# Fitting an antibody Fv to yeast acyl-CoA-binding protein 2

A protein surface that mixes charged and nonpolar side chains poses a double problem: a binder must cover the greasy groups while compensating any charges it removes from water. The largely helical site examined here, on acyl-CoA-binding protein 2 from Saccharomyces, was such a surface. All structures and outcomes below were computed rather than measured.

Target sequence: MVSQLFEEKAKAVNELPTKPSTDELLELYGLYKQATVGDNDKEKPGIFNMKDRYKWEAWEDLKGKSQEDAEKEYIAYVDNLIAKYSS

Starting Fv: VH: EVKLDETGGGLVQPGRPMKLSCVASGFPFDLLIINWVRQSPEKGLEWVAQINNKQDNGETYYSDSVKGRFTISRDDSKSSVYLQMNNLRVEDMGIYYCTGLIDYLLYWGQGTSVTVSS VL: DVVMTQTPLSLPVSLGDQASISCRSSQSLIFRIGLKNLRWYLQKPGQSPKVLIYKATNRASGVPDRFSGSGSGTDFTLKISRVEAEDLGVYFCSQYFDNKFTFGGGTKLEIK

Binder residues are marked HC (heavy chain) or LC (light chain), and unmarked residues belong to the target. Numbering is sequential along each chain.

## LC Gly34Ser + LC Phe97Tyr

LC Phe97, in CDR-L3, rested against Asp23, while LC Gly34, in CDR-L1, had no stable contact. The binder bearing both changes was predicted to stick better than the starting design and was carried forward. LC Tyr97 hydrogen-bonded to Glu24 and Lys84, and LC Arg32 gained a salt bridge to Glu73. The tyrosine hydroxyl probably suited these polar neighbours, although LC Ser34, still without a partner, may have helped indirectly.

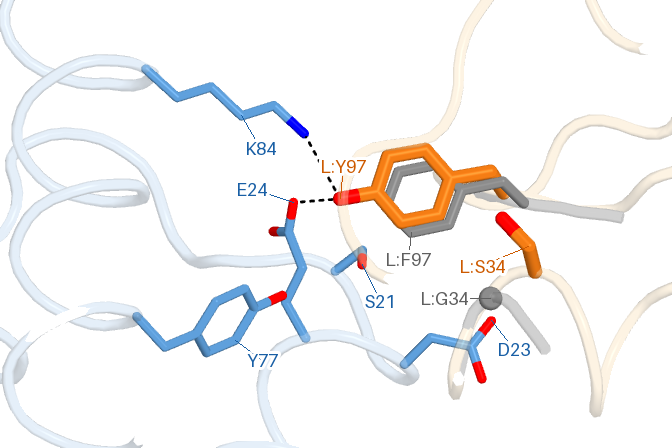
LC Phe97Tyr + LC Gly34Ser, with old side chains in gray, new ones in orange, and target residues including Asp23, Glu24 and Lys84 in blue. These views use one predicted model apiece and draw its polar contacts as dashes; the text follows the consensus of the predictions, so the two can differ.

## HC Asp103Phe + HC Tyr104Lys

In CDR-H3, HC Asp103 paired with Arg53, touched Met50 and made a backbone hydrogen bond to Tyr54; HC Tyr104 lay against Tyr54 and Glu57. The predicted consequence was greatly weakened binding. No reliable pose emerged, so blaming the lost salt bridge or ring packing remained conjecture.

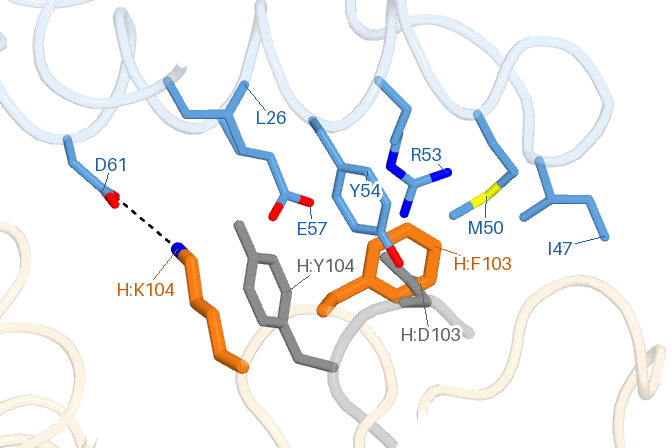
HC Asp103Phe + HC Tyr104Lys, with target Arg53, Tyr54 and Glu57.

## HC Phe27Tyr + HC Pro28Ile + HC Tyr104Val + LC Tyr97Leu

HC Phe27 and HC Pro28, in CDR-H1, met the loop residues Ile47 and Phe48, while the two tyrosines supplied the contacts described above. Given these changes, the binder was expected to bind far worse. It could not be placed with confidence, and no single cause could be identified.

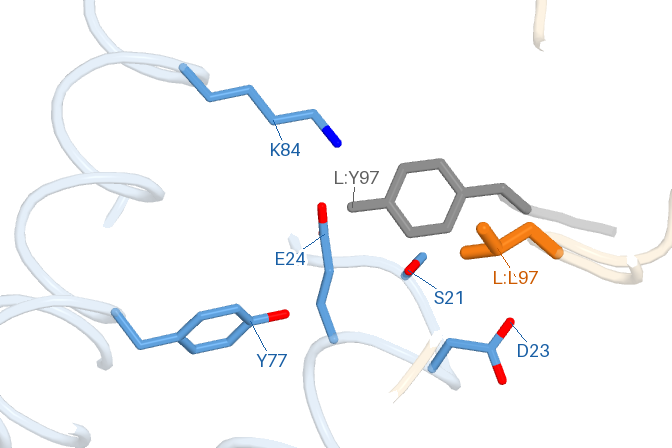
LC Tyr97Leu, with target Asp23, Glu24 and Lys84.

## HC Tyr104Phe + LC Arg32Phe

LC Arg32, in CDR-L1, bridged Glu27 and Glu73 and touched Leu62; HC Tyr104 lay on Tyr54 and Glu57. Two phenylalanines yielded a far looser predicted binder. Its pose was uncertain, but a neutral ring would plausibly serve two carboxylates poorly.

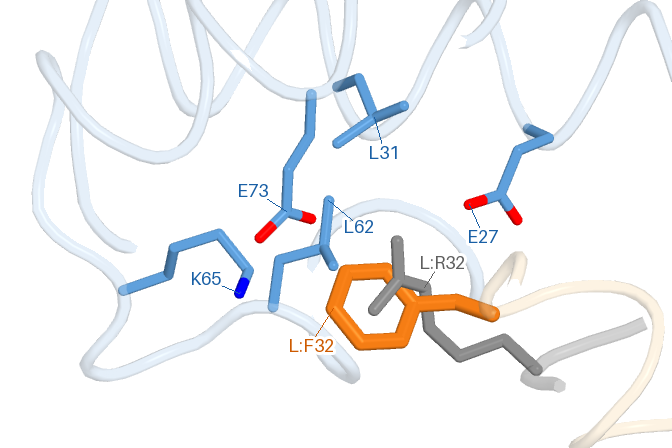
LC Arg32Phe, with target Glu27, Leu62 and Glu73.

## HC Leu31Asn + HC Asp103Leu + LC Asp98Asn

HC Leu31 grazed Ile47 and Met50, HC Asp103 paired with Arg53, and LC Asp98 paired with Lys84 close to the like-charged Glu24. The changes made predicted binding about the same and were not kept. HC Asn31 touched Met50, HC Leu103 contacted Met50, Arg53 and Tyr54, and LC Asn98 only brushed Lys84. New packing may have offset the lost salt bridges.

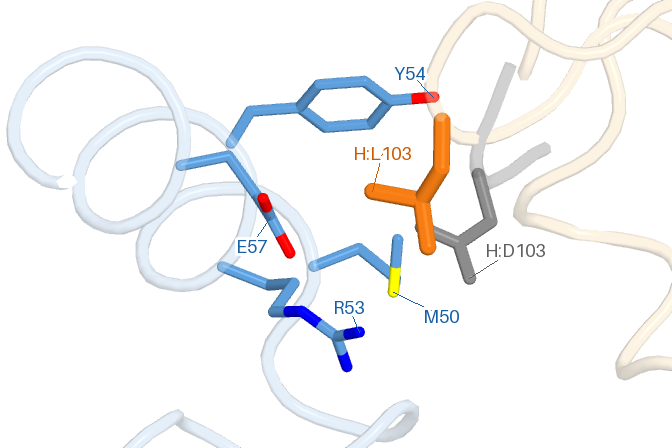
HC Asp103Leu, with target Met50, Arg53 and Tyr54.

## HC Gln55Asp + LC Phe31Gly + LC Tyr96Gly + LC Asp98Asn

HC Gln55, in CDR-H2, grazed Lys51, LC Tyr96 grazed Asp23, and LC Phe31 had no lasting contact; LC Asp98 still sat by Glu24 and Lys84. This variant was predicted to stick better than the best design so far and replaced it. LC Asn98 hydrogen-bonded to Thr22, while LC Arg32 and LC Ile33 gained backbone hydrogen bonds to Glu27. Removing two rings and a negative charge perhaps let the light chain settle against the acidic helix.

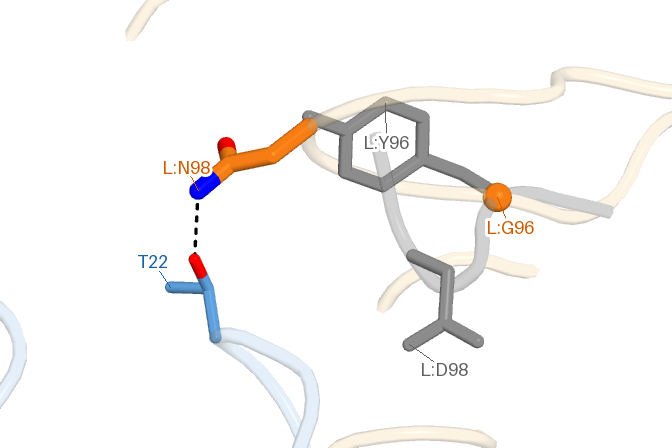
LC Asp98Asn + LC Tyr96Gly, with target Thr22 and the old binder laid onto the new pose.

## HC Asp55Tyr + LC Arg32Met + LC Tyr97Trp

HC Asp55 skimmed Lys51, LC Arg32 held both glutamates, and LC Tyr97 now lay against Thr22 and Tyr54. The computed consequence was much weaker binding, with no dependable pose. Methionine lacks arginine's charge, which offered one possible explanation.

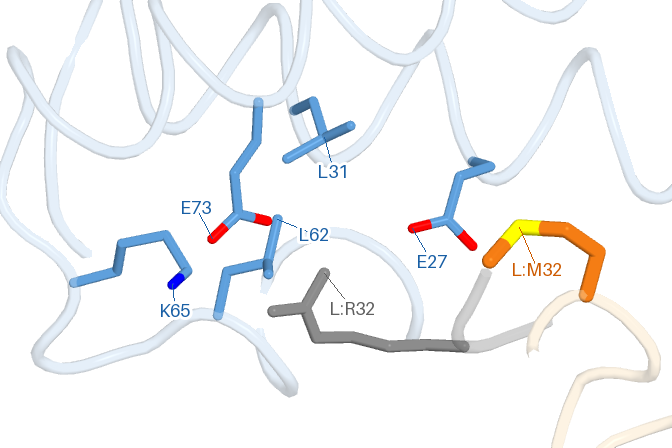
LC Arg32Met laid onto the earlier design's pose, with target Glu27 and Glu73.

## HC Asn57Asp + HC Ile102Val + HC Asp103Leu + LC Arg32Ala

HC Asn57 had no regular partner, HC Ile102 touched Met50, HC Asp103 made its backbone bond to Tyr54, and LC Arg32 bridged Glu27 and Glu73. So changed, the binder was expected to bind far worse. Its placement was unresolved, though loss of the arginine was again a suspect.

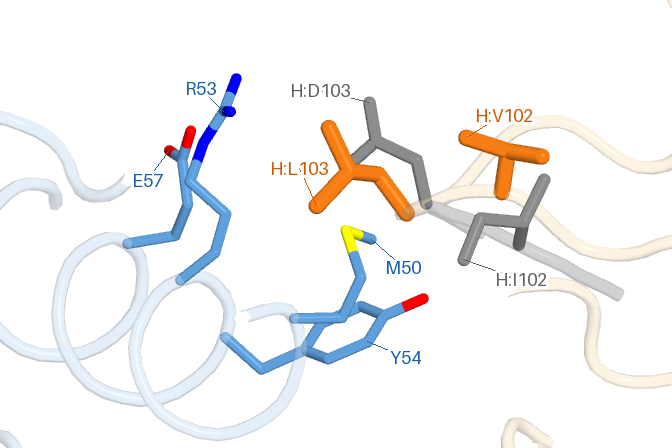
HC Asp103Leu + HC Ile102Val, with target Met50, Arg53 and Tyr54.

## HC Asp56Trp + HC Asp103Ile + LC Ile33Ala + LC Ser34Arg

HC Asp56 paired with Lys51, HC Asp103 bonded to Tyr54, and LC Ser34 grazed Asp23; LC Ile33 nestled among Asp23, Leu26, Glu27 and Ala58. The changes yielded a far looser modelled binder. The pose shifted, and although both new HC side chains found packing, LC Ala33 kept only its backbone bond and LC Arg34 scarcely reached Glu27. Lost CDR-L1 packing may have outweighed the gains.

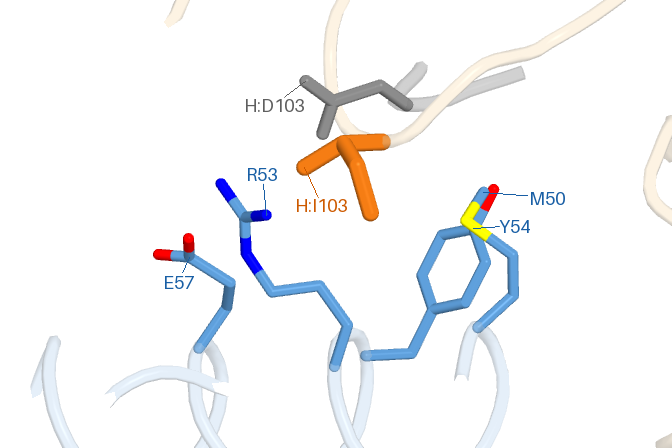
HC Asp103Ile, with target Met50, Arg53, Tyr54 and Glu57.

## HC Asp56Glu + LC Ile33Arg + LC Lys55Arg

HC Asp56 paired with Lys51, LC Lys55 in CDR-L2 paired with Glu57, and LC Ile33 lay by Leu26 and Ala58. The changes made predicted binding far weaker and left no trustworthy pose. Since the other two conserved charge, a long cation replacing the compact isoleucine seemed the likeliest cause.

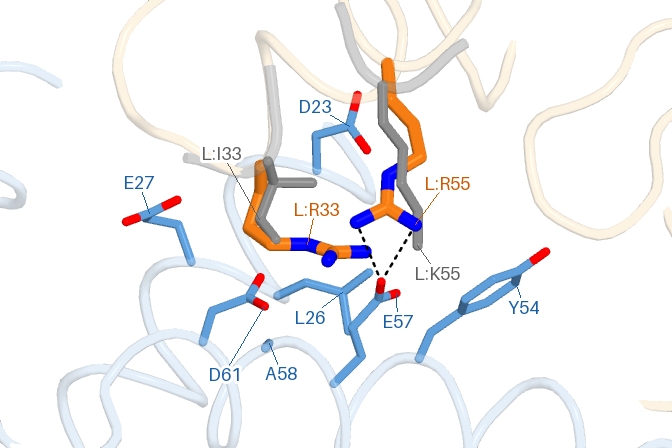
LC Ile33Arg + LC Lys55Arg, with target Leu26, Glu27 and Glu57.

## LC Arg32Ala + LC Ile33Val

Both residues made backbone bonds to Glu27, the arginine adding its salt bridges and the isoleucine its packing. The binder bearing shorter side chains was predicted to stick far worse. The backbone bonds survived, and LC Val33 lost only Ala58, whereas LC Ala32 lost both salt bridges and Leu62. This pointed to the arginine side chain.

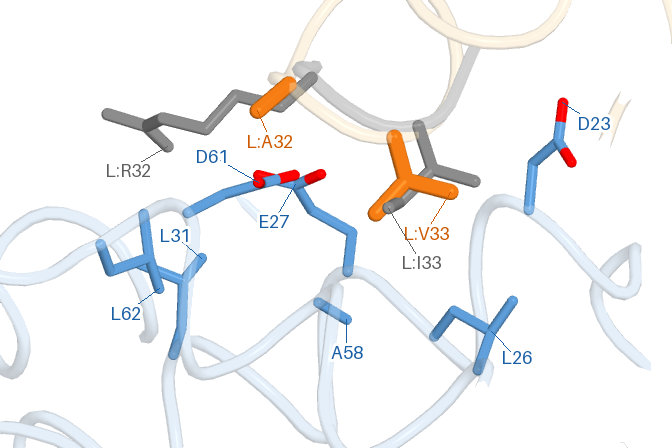
LC Ile33Val + LC Arg32Ala, with target Leu26, Glu27, Ala58 and Leu62.

## HC Tyr104His + LC Arg32Glu + LC Lys36His + LC Asn98His

LC Lys36 paired with Glu57 and Asp61, and LC Arg32 with Glu27 and Glu73; HC Tyr104 touched Tyr54, and LC Asn98 bonded to Thr22. The predicted consequence was severely weakened binding. In a shifted pose, HC His104 and LC His98 made hydrogen bonds, but LC Glu32 and LC His36 formed no salt bridges. Losing positive charge opposite an acidic surface was probably costly.

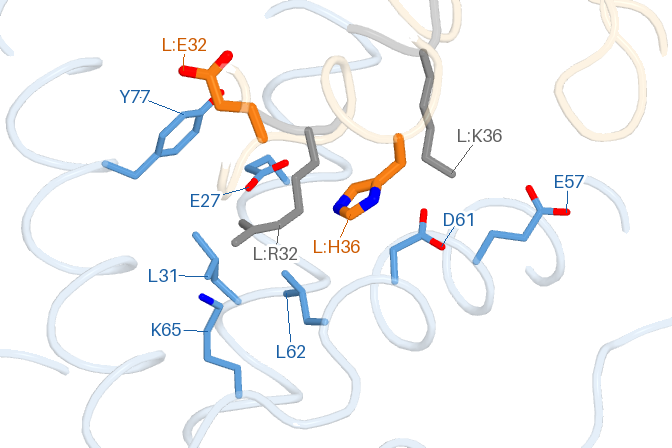
LC Arg32Glu + LC Lys36His, with target Glu27, Glu57 and Asp61.

## HC Ile102Val + HC Asp103Asn + LC Tyr97Phe

HC Ile102 touched Met50, HC Asp103 bonded to Tyr54, and LC Tyr97 met Thr22 and Tyr54. Given these conservative changes, the binder was expected to bind far worse. HC Val102 lost Met50 and HC Asn103 made only glancing contacts, while LC Phe97 stayed packed. A loosened CDR-H3 was a plausible reason.

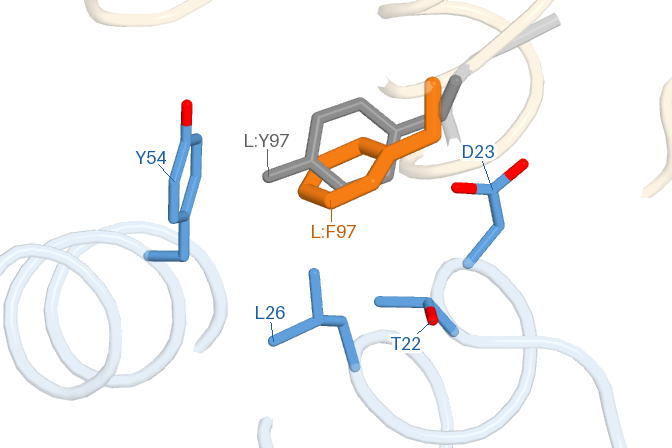
LC Tyr97Phe, with target Thr22, Leu26 and Tyr54.

## HC Pro28Phe + LC Ile33Val + LC Lys36Trp

HC Pro28 touched Phe48, LC Ile33 reached Leu26 and Ala58, and LC Lys36 paired with Glu57 and Asp61. The changes yielded a tighter predicted binder, which became the best design so far. HC Phe28 covered Ile47 and Phe48, and LC Trp36 lay across Glu57, Ala58 and Asp61, so aromatic packing apparently repaid the lost salt bridges. LC Val33 kept most contacts, further implicating LC Arg32Ala in their earlier pairing.

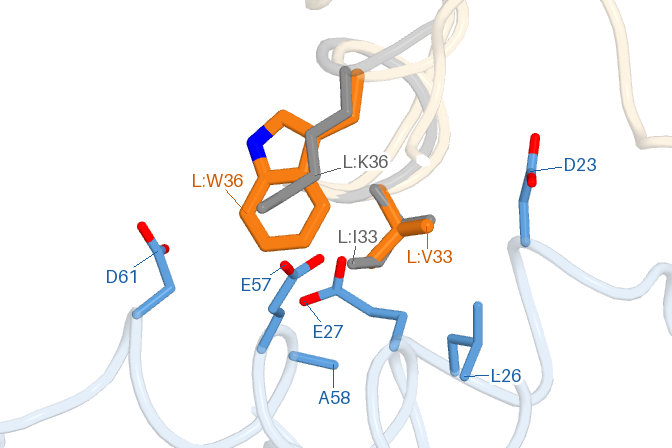
LC Ile33Val + LC Lys36Trp, with target Leu26, Glu57, Ala58 and Asp61.

## HC Asp56Phe + LC Asn37Arg

HC Asp56 paired with Lys51, and LC Asn37, in CDR-L1, hydrogen-bonded to Asp23. The changes made predicted binding stronger and were kept. The pose shifted, with HC Phe56 against Lys51 and Tyr54 and LC Arg37 salt-bridged to Asp23. The ring packing, the added charge pairing or both could have been responsible.

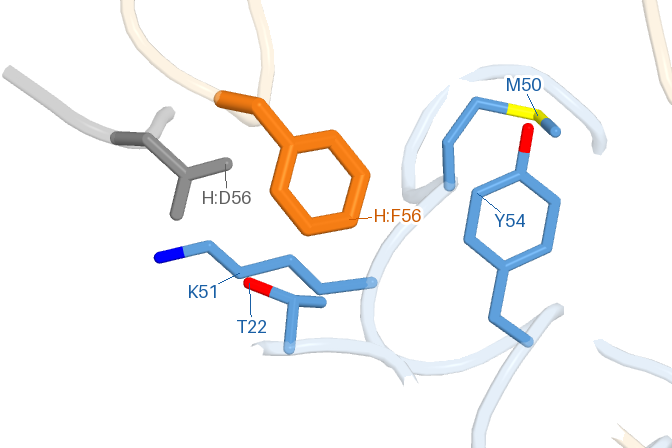
HC Asp56Phe, with target Met50, Lys51 and Tyr54.

## HC Phe27Ile + LC Ile30Leu

HC Phe27 rested on Ile47 and LC Ile30 on Tyr77. The binder bearing these changes was predicted to stick worse than the best design so far. HC Ile27 lost its contact, LC Leu30 merely brushed Tyr77 and Asn80, and HC Ile102 left Met50. Shape therefore seemed to matter as well as hydrophobicity.

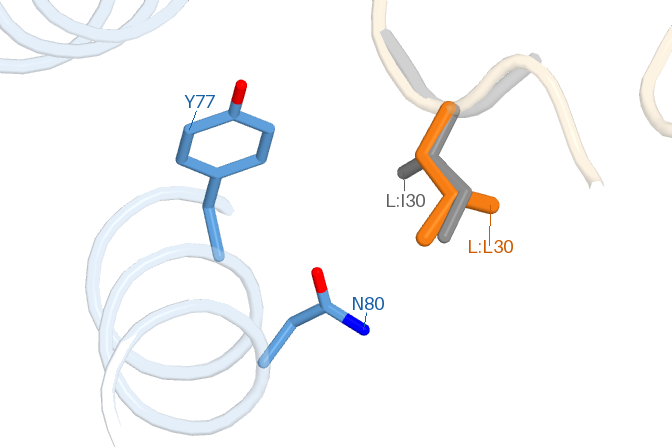
LC Ile30Leu, with target Tyr77 and Asn80.

## What the target asked of a binder

The best design overall carried HC Pro28Phe + HC Gln55Asp + HC Asp56Phe and LC Phe31Gly + LC Ile33Val + LC Gly34Ser + LC Lys36Trp + LC Asn37Arg + LC Tyr96Gly + LC Phe97Tyr + LC Asp98Asn. It was predicted to bind far better than the start, through a confidently modelled interface.

Final Fv: VH: EVKLDETGGGLVQPGRPMKLSCVASGFFFDLLIINWVRQSPEKGLEWVAQINNKDFNGETYYSDSVKGRFTISRDDSKSSVYLQMNNLRVEDMGIYYCTGLIDYLLYWGQGTSVTVSS VL: DVVMTQTPLSLPVSLGDQASISCRSSQSLIGRVSLWRLRWYLQKPGQSPKVLIYKATNRASGVPDRFSGSGSGTDFTLKISRVEAEDLGVYFCSQGYNNKFTFGGGTKLEIK

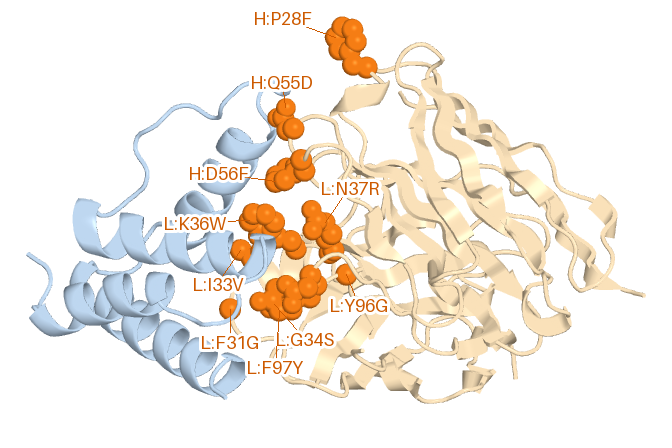
The final complex, with the target in pale blue, the binder in pale orange and side chains that differ from the start as orange spheres.

The predictions favored cations facing the acidic helices: LC Arg32 at Glu27 and Glu73, LC Arg37 at Asp23, and LC Lys55 at Glu57 and Asp61. Alongside these, they favored a branched aliphatic residue at LC 33 against Leu26, tryptophan at LC 36 over Tyr54 and Ala58, and neutral hydrogen-bonding side chains at LC 97 and LC 98. Further packing came from HC Phe27 and HC Phe28 on Ile47 and Phe48, HC Phe56 on Lys51 and Tyr54, HC Ile102 on Met50, HC Tyr104 on Glu57, and LC Ile30 on Tyr77.

The predictions argued most clearly against replacing LC Arg32. They also disfavored variants that replaced HC Tyr104 or LC Tyr97, shortened HC Ile102, or put alanine or arginine at LC 33. Because every variant combined changes, each of these preferences remained an inference.